# Substitutions in an antibody Fv against diphthamide biosynthesis protein 3

Target, diphthamide biosynthesis protein 3: MAVSYYDEIELEDMEFDEGKQAFTYPCPCGDKFEITLEQLKNEEDIARCPSCTLLIRVIYDPLDFV

Starting Fv, each chain numbered sequentially: VH: QVQLVQSGAEVKKPGSSVKVSCKASGGTSSLGRISWVRQAPGQGLEWMGWIIAVLGKTNYAQKFQGRVIITADESSNTAYMELNSLKSEDTAVYYCAKGPGIELSGGIYLLFRYLDIWGQGTMVTVSS VL: DIVLTQTPLSLPVSLGDQASISCRSSQSLQTSNGKSRLHWYLQKPGQSPKLLIYKASNRASGVPDRFSGSGSGTDFTLKISRVEAEDLGVYFCSQSKIGSPYTFGAGTKLELK

Computed backbone of the complex, before any changes:
């Protein structure tokens, strides 16, 4: 099933939020896309905005985490 | 501040092997990802491969696949590059290099791919 | 492998000149708006390479603001607004695209006329 992404963003360009334990990136709706450290370690690559339906694909190599 | 200190210059005969060491010191106990890059006299830079030390995972440039072995010893905080079946065209300065890592949480680091710390280089001369 | 083509290979200058060095990639290095995995290094004679610019436009720590990087995708430029003697040496571009081996351009030698 094809997923429509608003954008594709490198993890290095996202900001780490210690409180959420998640990387974030600005969403056009005014909120932020989020993907947690736990999701990234499970090789997930979709960051979701909690306030709208937009998605971004997060580009990273799992081997960058040690 | 982290430093990478390499072993000394070597003179080798064709057909032999060389093993260059790269020790990380100052500020961190982790090697992270160590890349090896060489430079023949008067020429440019050539990436040979990397190792992610804690995993023992390697990635080699196709040109060196089968001749290069990159290893790491976490206990001594040292990476090694061994190049086999040496030829005169392997005469070069060999560098180890690494990028930054940022600590996230729980001892987990994100490793960056650009190379901000370089060893001093090790001259390897291959001649008969 | 991703090929990086640097031009010129030799750039003779007088001190105080502006200098401009180009790096062209055989594949796009862009994965985020305005960001690309293209880096610049300077190697002075007898020394190891030193990082100048990472991800196209970010100056590394301690790099003077007369150095600037620009470009995205496949076309990148390093500029030096006023060349000083300490800037002489060989400049290399390099790429770190995920899923590809690291590669370097052939180098540009910045030298006095």
């Amino acid at each position: 099933m094809a997923v429509s992404y608003y954008d594709e963003i490198e993890l290095e360009d996202m900001e780490f939020d210690e409180g959420k334990q998640a990387f974030t990136y600005p969403c056009p709706c005014g909120d932020k896309f989020e993907i947690t450290l736990e999701q990234l370690k499970n090789e997930e690559d979709i960051a979701r905005c909690p306030s709208c339906t937009l998605l971004i694909r997060v580009i990273y190599d799992p081997l960058d985490f040690v | 501040q982290v430093q990478l200190v390499q072993s000394g210059a070597e003179v080798k005969k064709p057909g032999s092997s060389v093993k260059v060491s790269c020790k990380a010191s100052g500020g961190t106990s982790s090697l992270g990802r160590i890349s090896w890059v060489r430079q023949a006299p008067g020429q440019g830079l050539e990436w040979m491969g990397w190792i992610i030390a804690v995993l023992g995972k390697t990635n080699y440039a196709q040109k060196f696949q089968g001749r290069v072995i990159i290893t790491a010893d976490e206990s001594s905080n040292t990476a090694y590059m061994e190049l086999n079946s040496l030829k005169s065209e392997d005469t070069a300065v060999y560098y180890c290099a690494k990028g930054p890592g940022i600590e996230l949480s729980g001892g987990i680091y994100l490793l960056f791919r650009y190379l901000d710390i370089w060893g001093q280089g090790t001259m390897v001369t291959v001649s008969s | 492998d991703i090929v990086l083509t640097q031009t010129p290979l030799s750039l003779p200058v007088s001190l105080g000149d502006q200098a401009s060095i180009s790096c062209r990639s055989s594949q796009s290095l862009q994965t985020s708006n305005g960001k690309s995995r293209l880096h610049w290094y300077l190697q002075k004679p007898g020394q190891s390479p030193k990082l100048l610019i990472y991800k196209a436009s970010n100056r590394a720590s301690g790099v003077p603001d007369r150095f600037s990087g620009s470009g995205s995708g496949t076309d990148f430029t390093l500029k030096i607004s006023r060349v000083e003697a300490e800037d002489l040496g060989v400049y290399f571009c390099s790429q770190s695209k995920i899923g590809s081996p690291y590669t370097f351009g052939a180098g540009t030698k910045l030298e006095l006329k």

All structures and effects on binding here are a prediction model's judgments, not measurements.

## Mutant 1

VL R37 forms salt bridges with target E10 and E12. What does R37K do?

Result: It is predicted to be neutral, and the starting design remains the reference. Lysine keeps both bridges and adds target D13, but VL K55 loses its bridge to target E12, perhaps offsetting the gain.

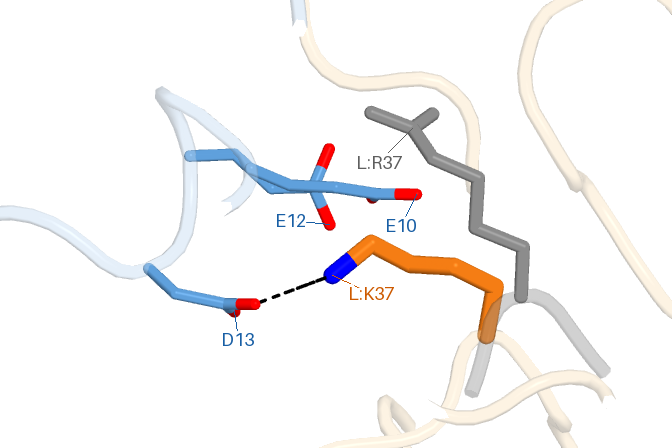
VL R37K, old side chain gray and new orange, with target E10, E12 and D13 in blue. Only one of the repeated predictions is pictured each time, with dashes for its possible hydrogen bonds; only those that persist from model to model count as bonds in the text.

## Mutant 2

VH V54 rests against target V66. How does the larger V54I fare?

Result: The prediction is neutral, leaving the reference unchanged. The modelled placement is too uncertain to explain why.

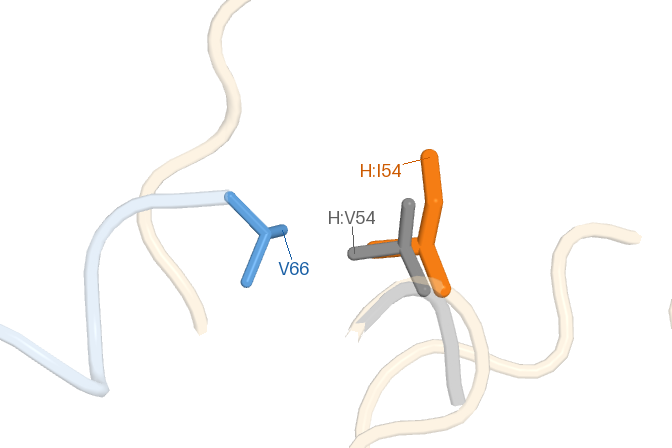
VH V54I with target V66.

## Mutant 3

VH L111 touches target V66 and pairs backbones with target D64, while VL R37 bridges to target E10 and E12. What follows from VH L111F + VL R37L?

Result: The pair is predicted to be deleterious and is dropped. No reliable structure emerges, although leucine could not keep arginine's salt bridges.

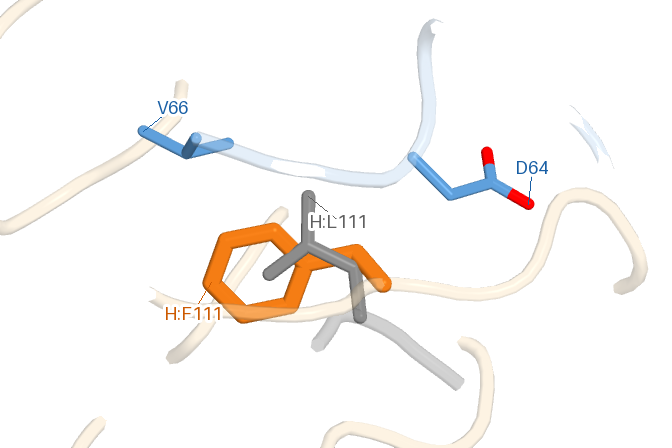
VH L111F with target D64 and V66.

## Mutant 4

VH I102 has no consistent target contact, and VL T31 touches target E10. What about VH I102R + VL T31Y?

Result: Predicted to be beneficial, this becomes the reference. The tyrosine lies against target E10 and I59, and the arginine grazes target F16. The ring may bury more surface, but neither substitution is tested alone.

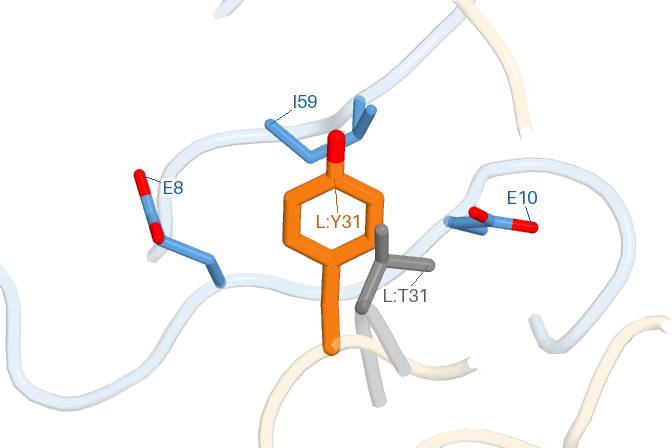
VL T31Y with target E8, E10 and I59.

## Mutant 5

VH L110 nestles against target F23, D64 and F65, and VL Y31 against target E10 and I59. How does VH L110P + VL Y31F compare?

Result: The reference stays, as the pair is predicted to be deleterious. The binder shifts, proline makes no stable contact, phenylalanine keeps only target I59, and CDR-H2 loses contacts with target L63 and V66. Proline may distort CDR-H3.

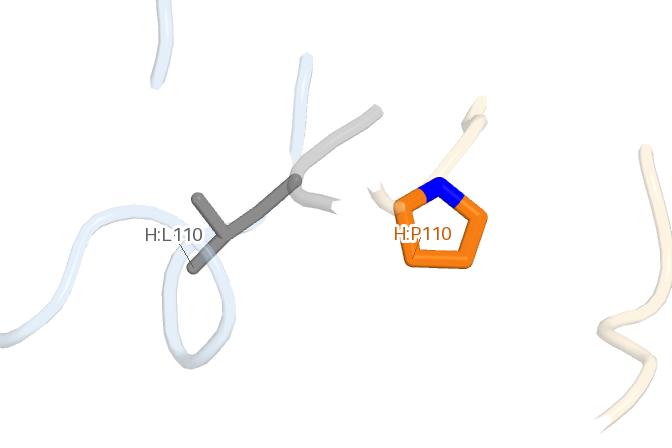
VH L110P, with the old binder overlaid on the new pose and no target residue near enough to draw.

## Mutant 6

VH R33 forms a salt bridge with target D64, and VH L110 contacts target F23, D64 and F65. What is the effect of VH R33T + VH L110I?

Result: It is predicted to be strongly deleterious and is discarded. There is no dependable pose, so the lost charge and altered branching are only possible causes.

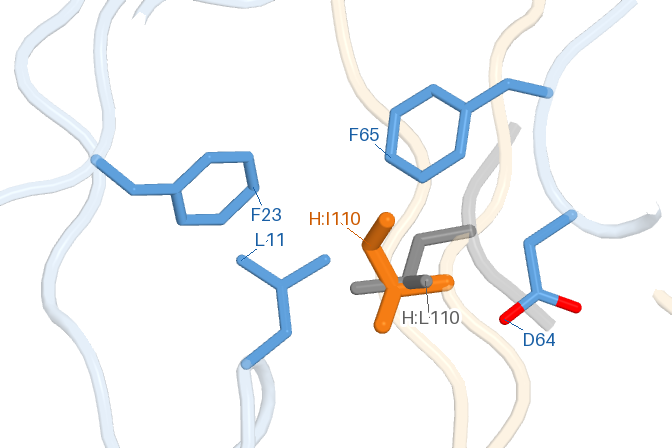
VH L110I with target L11, F23, D64 and F65.

## Mutant 7

VH F112 leans on target E12. What happens with F112L?

Result: This substitution is predicted to be beneficial and joins the reference. Leucine touches the same glutamate, so the contacts do not explain the gain.

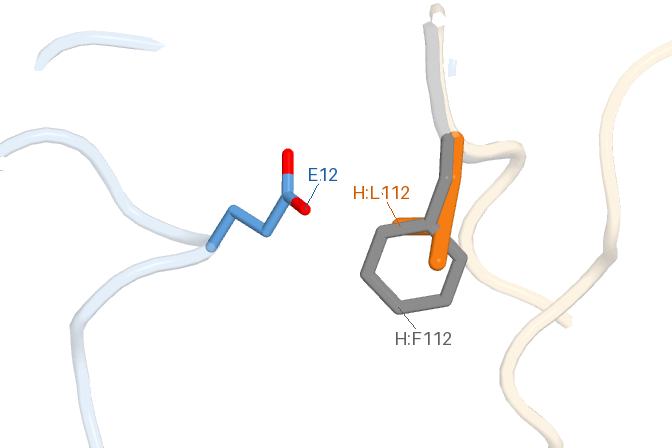
VH F112L with target E12.

## Mutant 8

VL Y31 contacts target E10 and I59, and VL I98 contacts target I59 and Y60. How does VL Y31F + VL I98H fare?

Result: The predicted effect is deleterious, so neither is kept. Phenylalanine preserves tyrosine's contacts, but histidine finds no lasting partner, and VL R37 loses its bridge to target E12. Lost hydrophobic packing at VL 98 plausibly contributes.

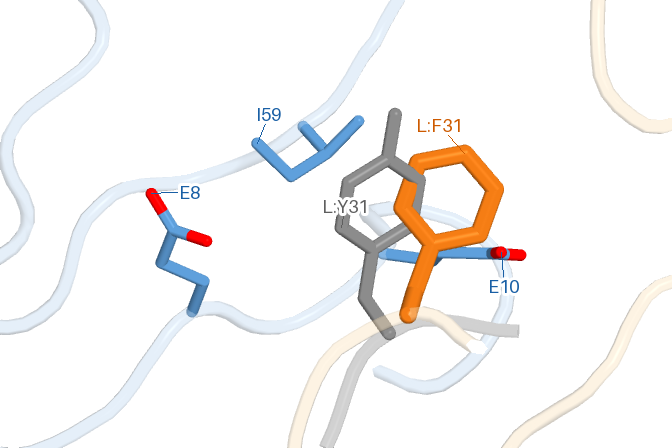
VL Y31F with target E8, E10 and I59.

## Mutant 9

VH Y114 only brushes target E12, while VL R37 now bridges to target E10, E12 and D13. What does VH Y114R + VL R37Q do?

Result: The pair is predicted to be beneficial and becomes the reference. VH R114 bridges to target E12, and VL Q37 hydrogen-bonds to target E10 and E12, though VH R113 loses its bridge to target D61. The positive charge may be better placed on CDR-H3.

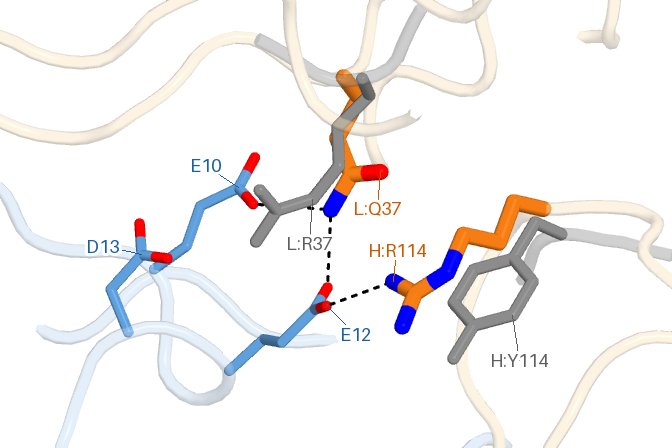
VL R37Q + VH Y114R with target E10, E12 and D13.

## Mutant 10

VH I108 skims target L37, K41 and V66, and VH L110 sits against target L11, D64 and F65. What about VH I108V + VH L110R?

Result: Predicted to be strongly deleterious, it is set aside. Both residues now meet target E15, valine also meets target D17, and VH R102 loses hydrogen bonds to the target backbone. Arginine probably suits leucine's largely hydrophobic site poorly.

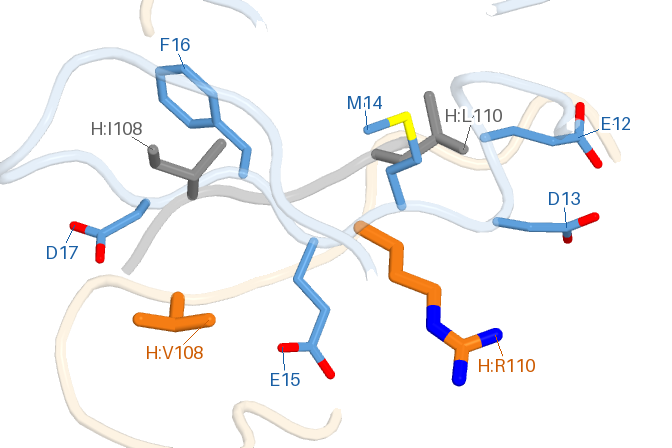
VH I108V + VH L110R with target E12 through D17, the old binder overlaid on the new pose.

## Mutant 11

VH S105 touches target F16 and hydrogen-bonds to target Q21. How does S105T compare?

Result: It is predicted to be neutral, and serine stays. Threonine makes only glancing contacts with target F16, E18, Q21 and L37, suggesting that the hydrogen bond is dispensable.

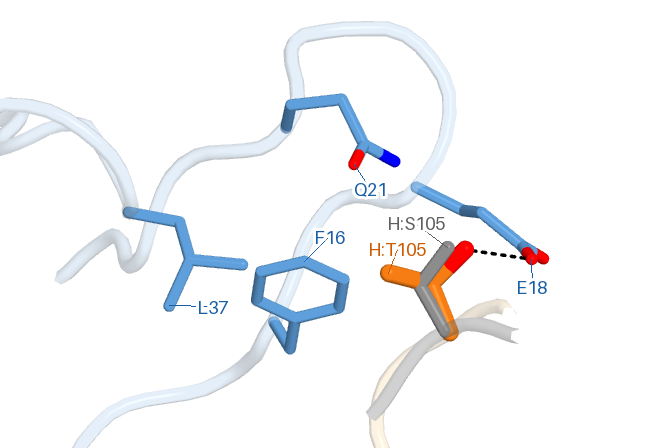
VH S105T with target F16, E18, Q21 and L37.

## Mutant 12

VH V54 touches target V66, and VL K55 forms salt bridges with target E12 and D13. What follows from VH V54M + VL K55H?

Result: The prediction is strongly deleterious, and the reference holds. Methionine still touches target V66. Histidine hydrogen-bonds to target E12 but forms neither bridge, and VL Q37 loses its bond to that glutamate. Removing charge beside this acidic patch is the likely cost.

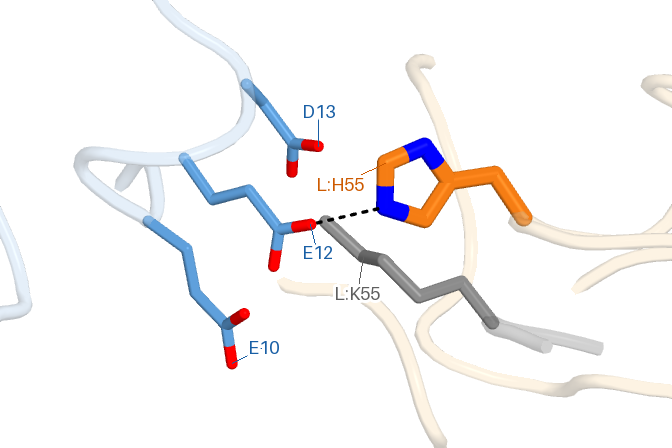
VL K55H with target E10, E12 and D13.

## Mutant 13

VH L55 lies against target V66, while VL S36 has no regular target partner. What is the effect of VH L55T + VL S36A?

Result: Together they are predicted to be beneficial, giving a new reference. Neither new residue steadily contacts the target, and VL S32 trades a hydrogen bond to target D7 for packing against target I9. These contacts offer no clear explanation.

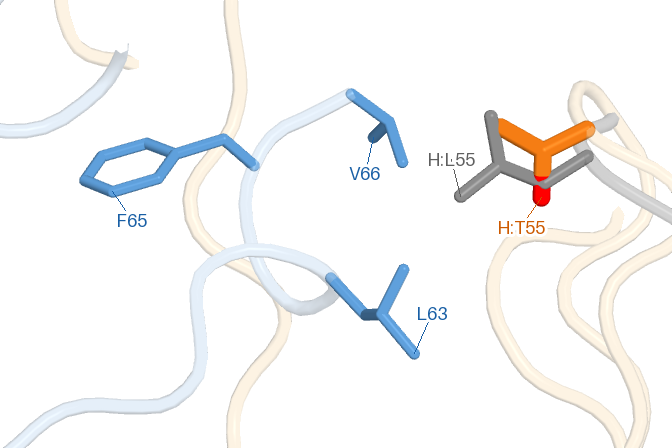
VH L55T with target L63, F65 and V66.

## Mutant 14

VH I52 contacts target L63, and VH L112 contacts target E12. How does VH I52V + VH L112R fare?

Result: This mutant is predicted to be strongly deleterious and is dropped. Arginine gains a salt bridge to target E12, but valine only grazes target L63 and V66, and VH R102 loses its bonds to the target backbone. Those losses may outweigh the new bridge.

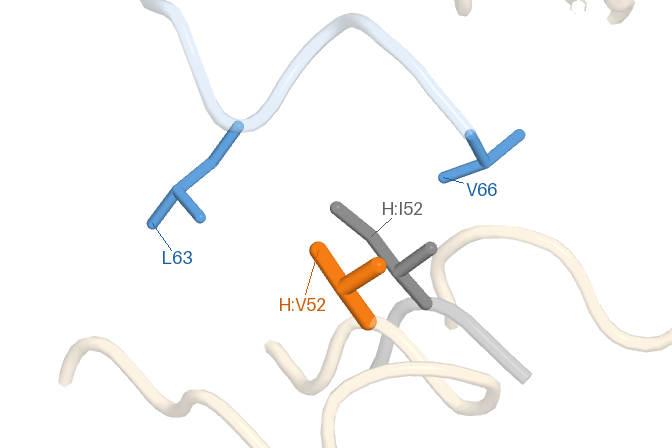
VH I52V with target L63 and V66.

## Mutant 15

VH L111 touches target D64 and V66, pairing backbones with the former, and VH L112 touches target E12. What happens with VH L111F + VH L112A?

Result: Neither is kept, since the pair is predicted to be strongly deleterious. Phenylalanine retains the backbone bond and target V66, but alanine hardly reaches target E12, and VH R102 loses its bond there. Both mutants containing VH L111F fare worse, hinting at a poor fit, though neither isolates it.

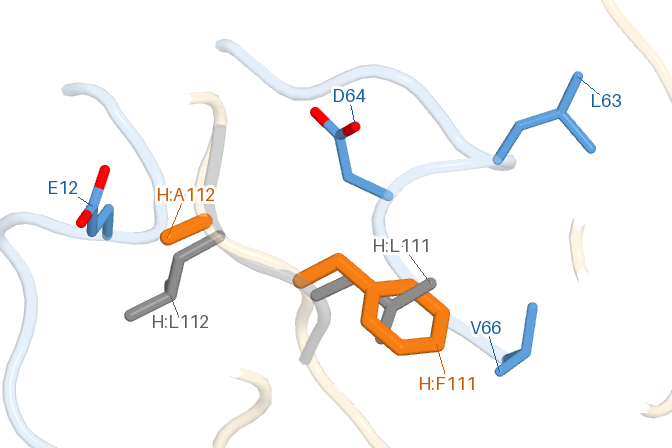
VH L111F + VH L112A with target E12, L63, D64 and V66.

## Mutant 16

VH S105 contacts target F16 and Q21, and VL I98 rests on target E10, I59 and Y60. What does VH S105R + VL I98V do?

Result: It is predicted to be deleterious, so the reference is unchanged. Arginine hydrogen-bonds to target Q21 but sits near target K41, while valine loses target E10. Charge repulsion and reduced packing could both contribute.

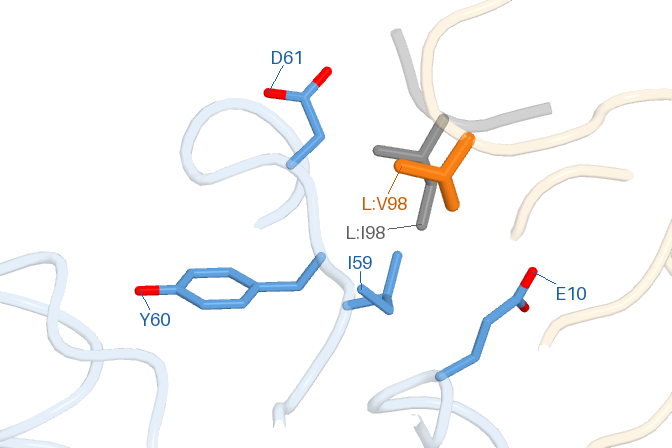
VL I98V with target E10, I59, Y60 and D61.

## Mutant 17

VH G107 brushes target V66, and VH I108 lies against target L37. What about VH G107Y + VH I108D?

Result: The pair is predicted to be strongly deleterious and is discarded. The binder shifts, with tyrosine against target F16, F23, L37 and F65 and aspartate lacking a stable partner. VH V54 and R102 lose contacts. The ring may displace the loop, and aspartate is probably a poor match for a hydrophobic surface.

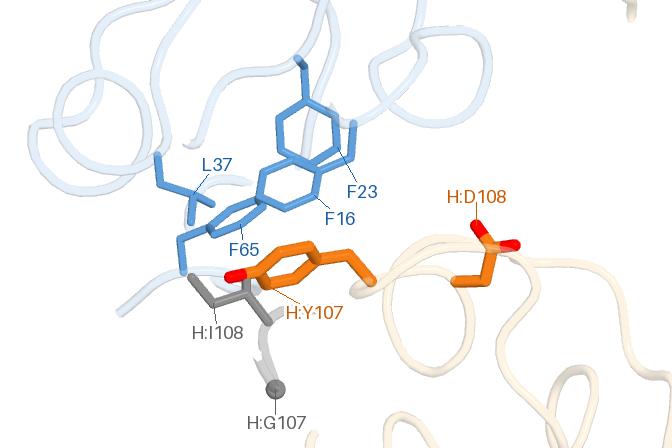
VH G107Y + VH I108D with target F16, F23, L37 and F65, the old binder overlaid on the new pose.

## The final design

Mutant 13 is the best overall, with a confidently modelled interface and far better predicted binding than the start. It carries VH L55T + I102R + F112L + Y114R and VL T31Y + S36A + R37Q.

Final sequence: VH: QVQLVQSGAEVKKPGSSVKVSCKASGGTSSLGRISWVRQAPGQGLEWMGWIIAVTGKTNYAQKFQGRVIITADESSNTAYMELNSLKSEDTAVYYCAKGPGRELSGGIYLLLRRLDIWGQGTMVTVSS VL: DIVLTQTPLSLPVSLGDQASISCRSSQSLQYSNGKAQLHWYLQKPGQSPKLLIYKASNRASGVPDRFSGSGSGTDFTLKISRVEAEDLGVYFCSQSKIGSPYTFGAGTKLELK

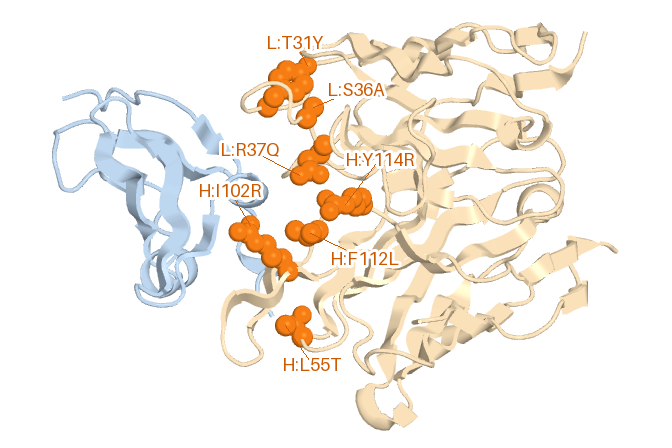
The final complex, target pale blue and binder pale orange, with side chains that differ from the start as orange spheres.

## What this target wants

The predictions favor aliphatic side chains on the target's hydrophobic surface. VH L104, I108 and L110 cover target L11, F16, F23, L37 and F65. VH I52 and V54 meet target L63 and V66, and VL I98 meets target I59 and Y60. VH Y109 and L111 add backbone pairing with target V66 and D64.

They also favor well-placed positive charges and hydrogen-bond donors. VH R33 and R113 engage target D64, while VH R114, VL K55 and VL Q37 serve the patch of target E10, E12 and D13. VH R102 bonds to the nearby backbone, and leucine is preferred over phenylalanine at VH 112.

The cautions come from paired substitutions, so individual blame is uncertain. The predictions disfavor proline or charge in the hydrophobic stretch of CDR-H3, aromatic bulk at VH 107 or 111, arginine near target K41, shortening VH I52 or VL I98, and removing the charge of VH R33 or VL K55.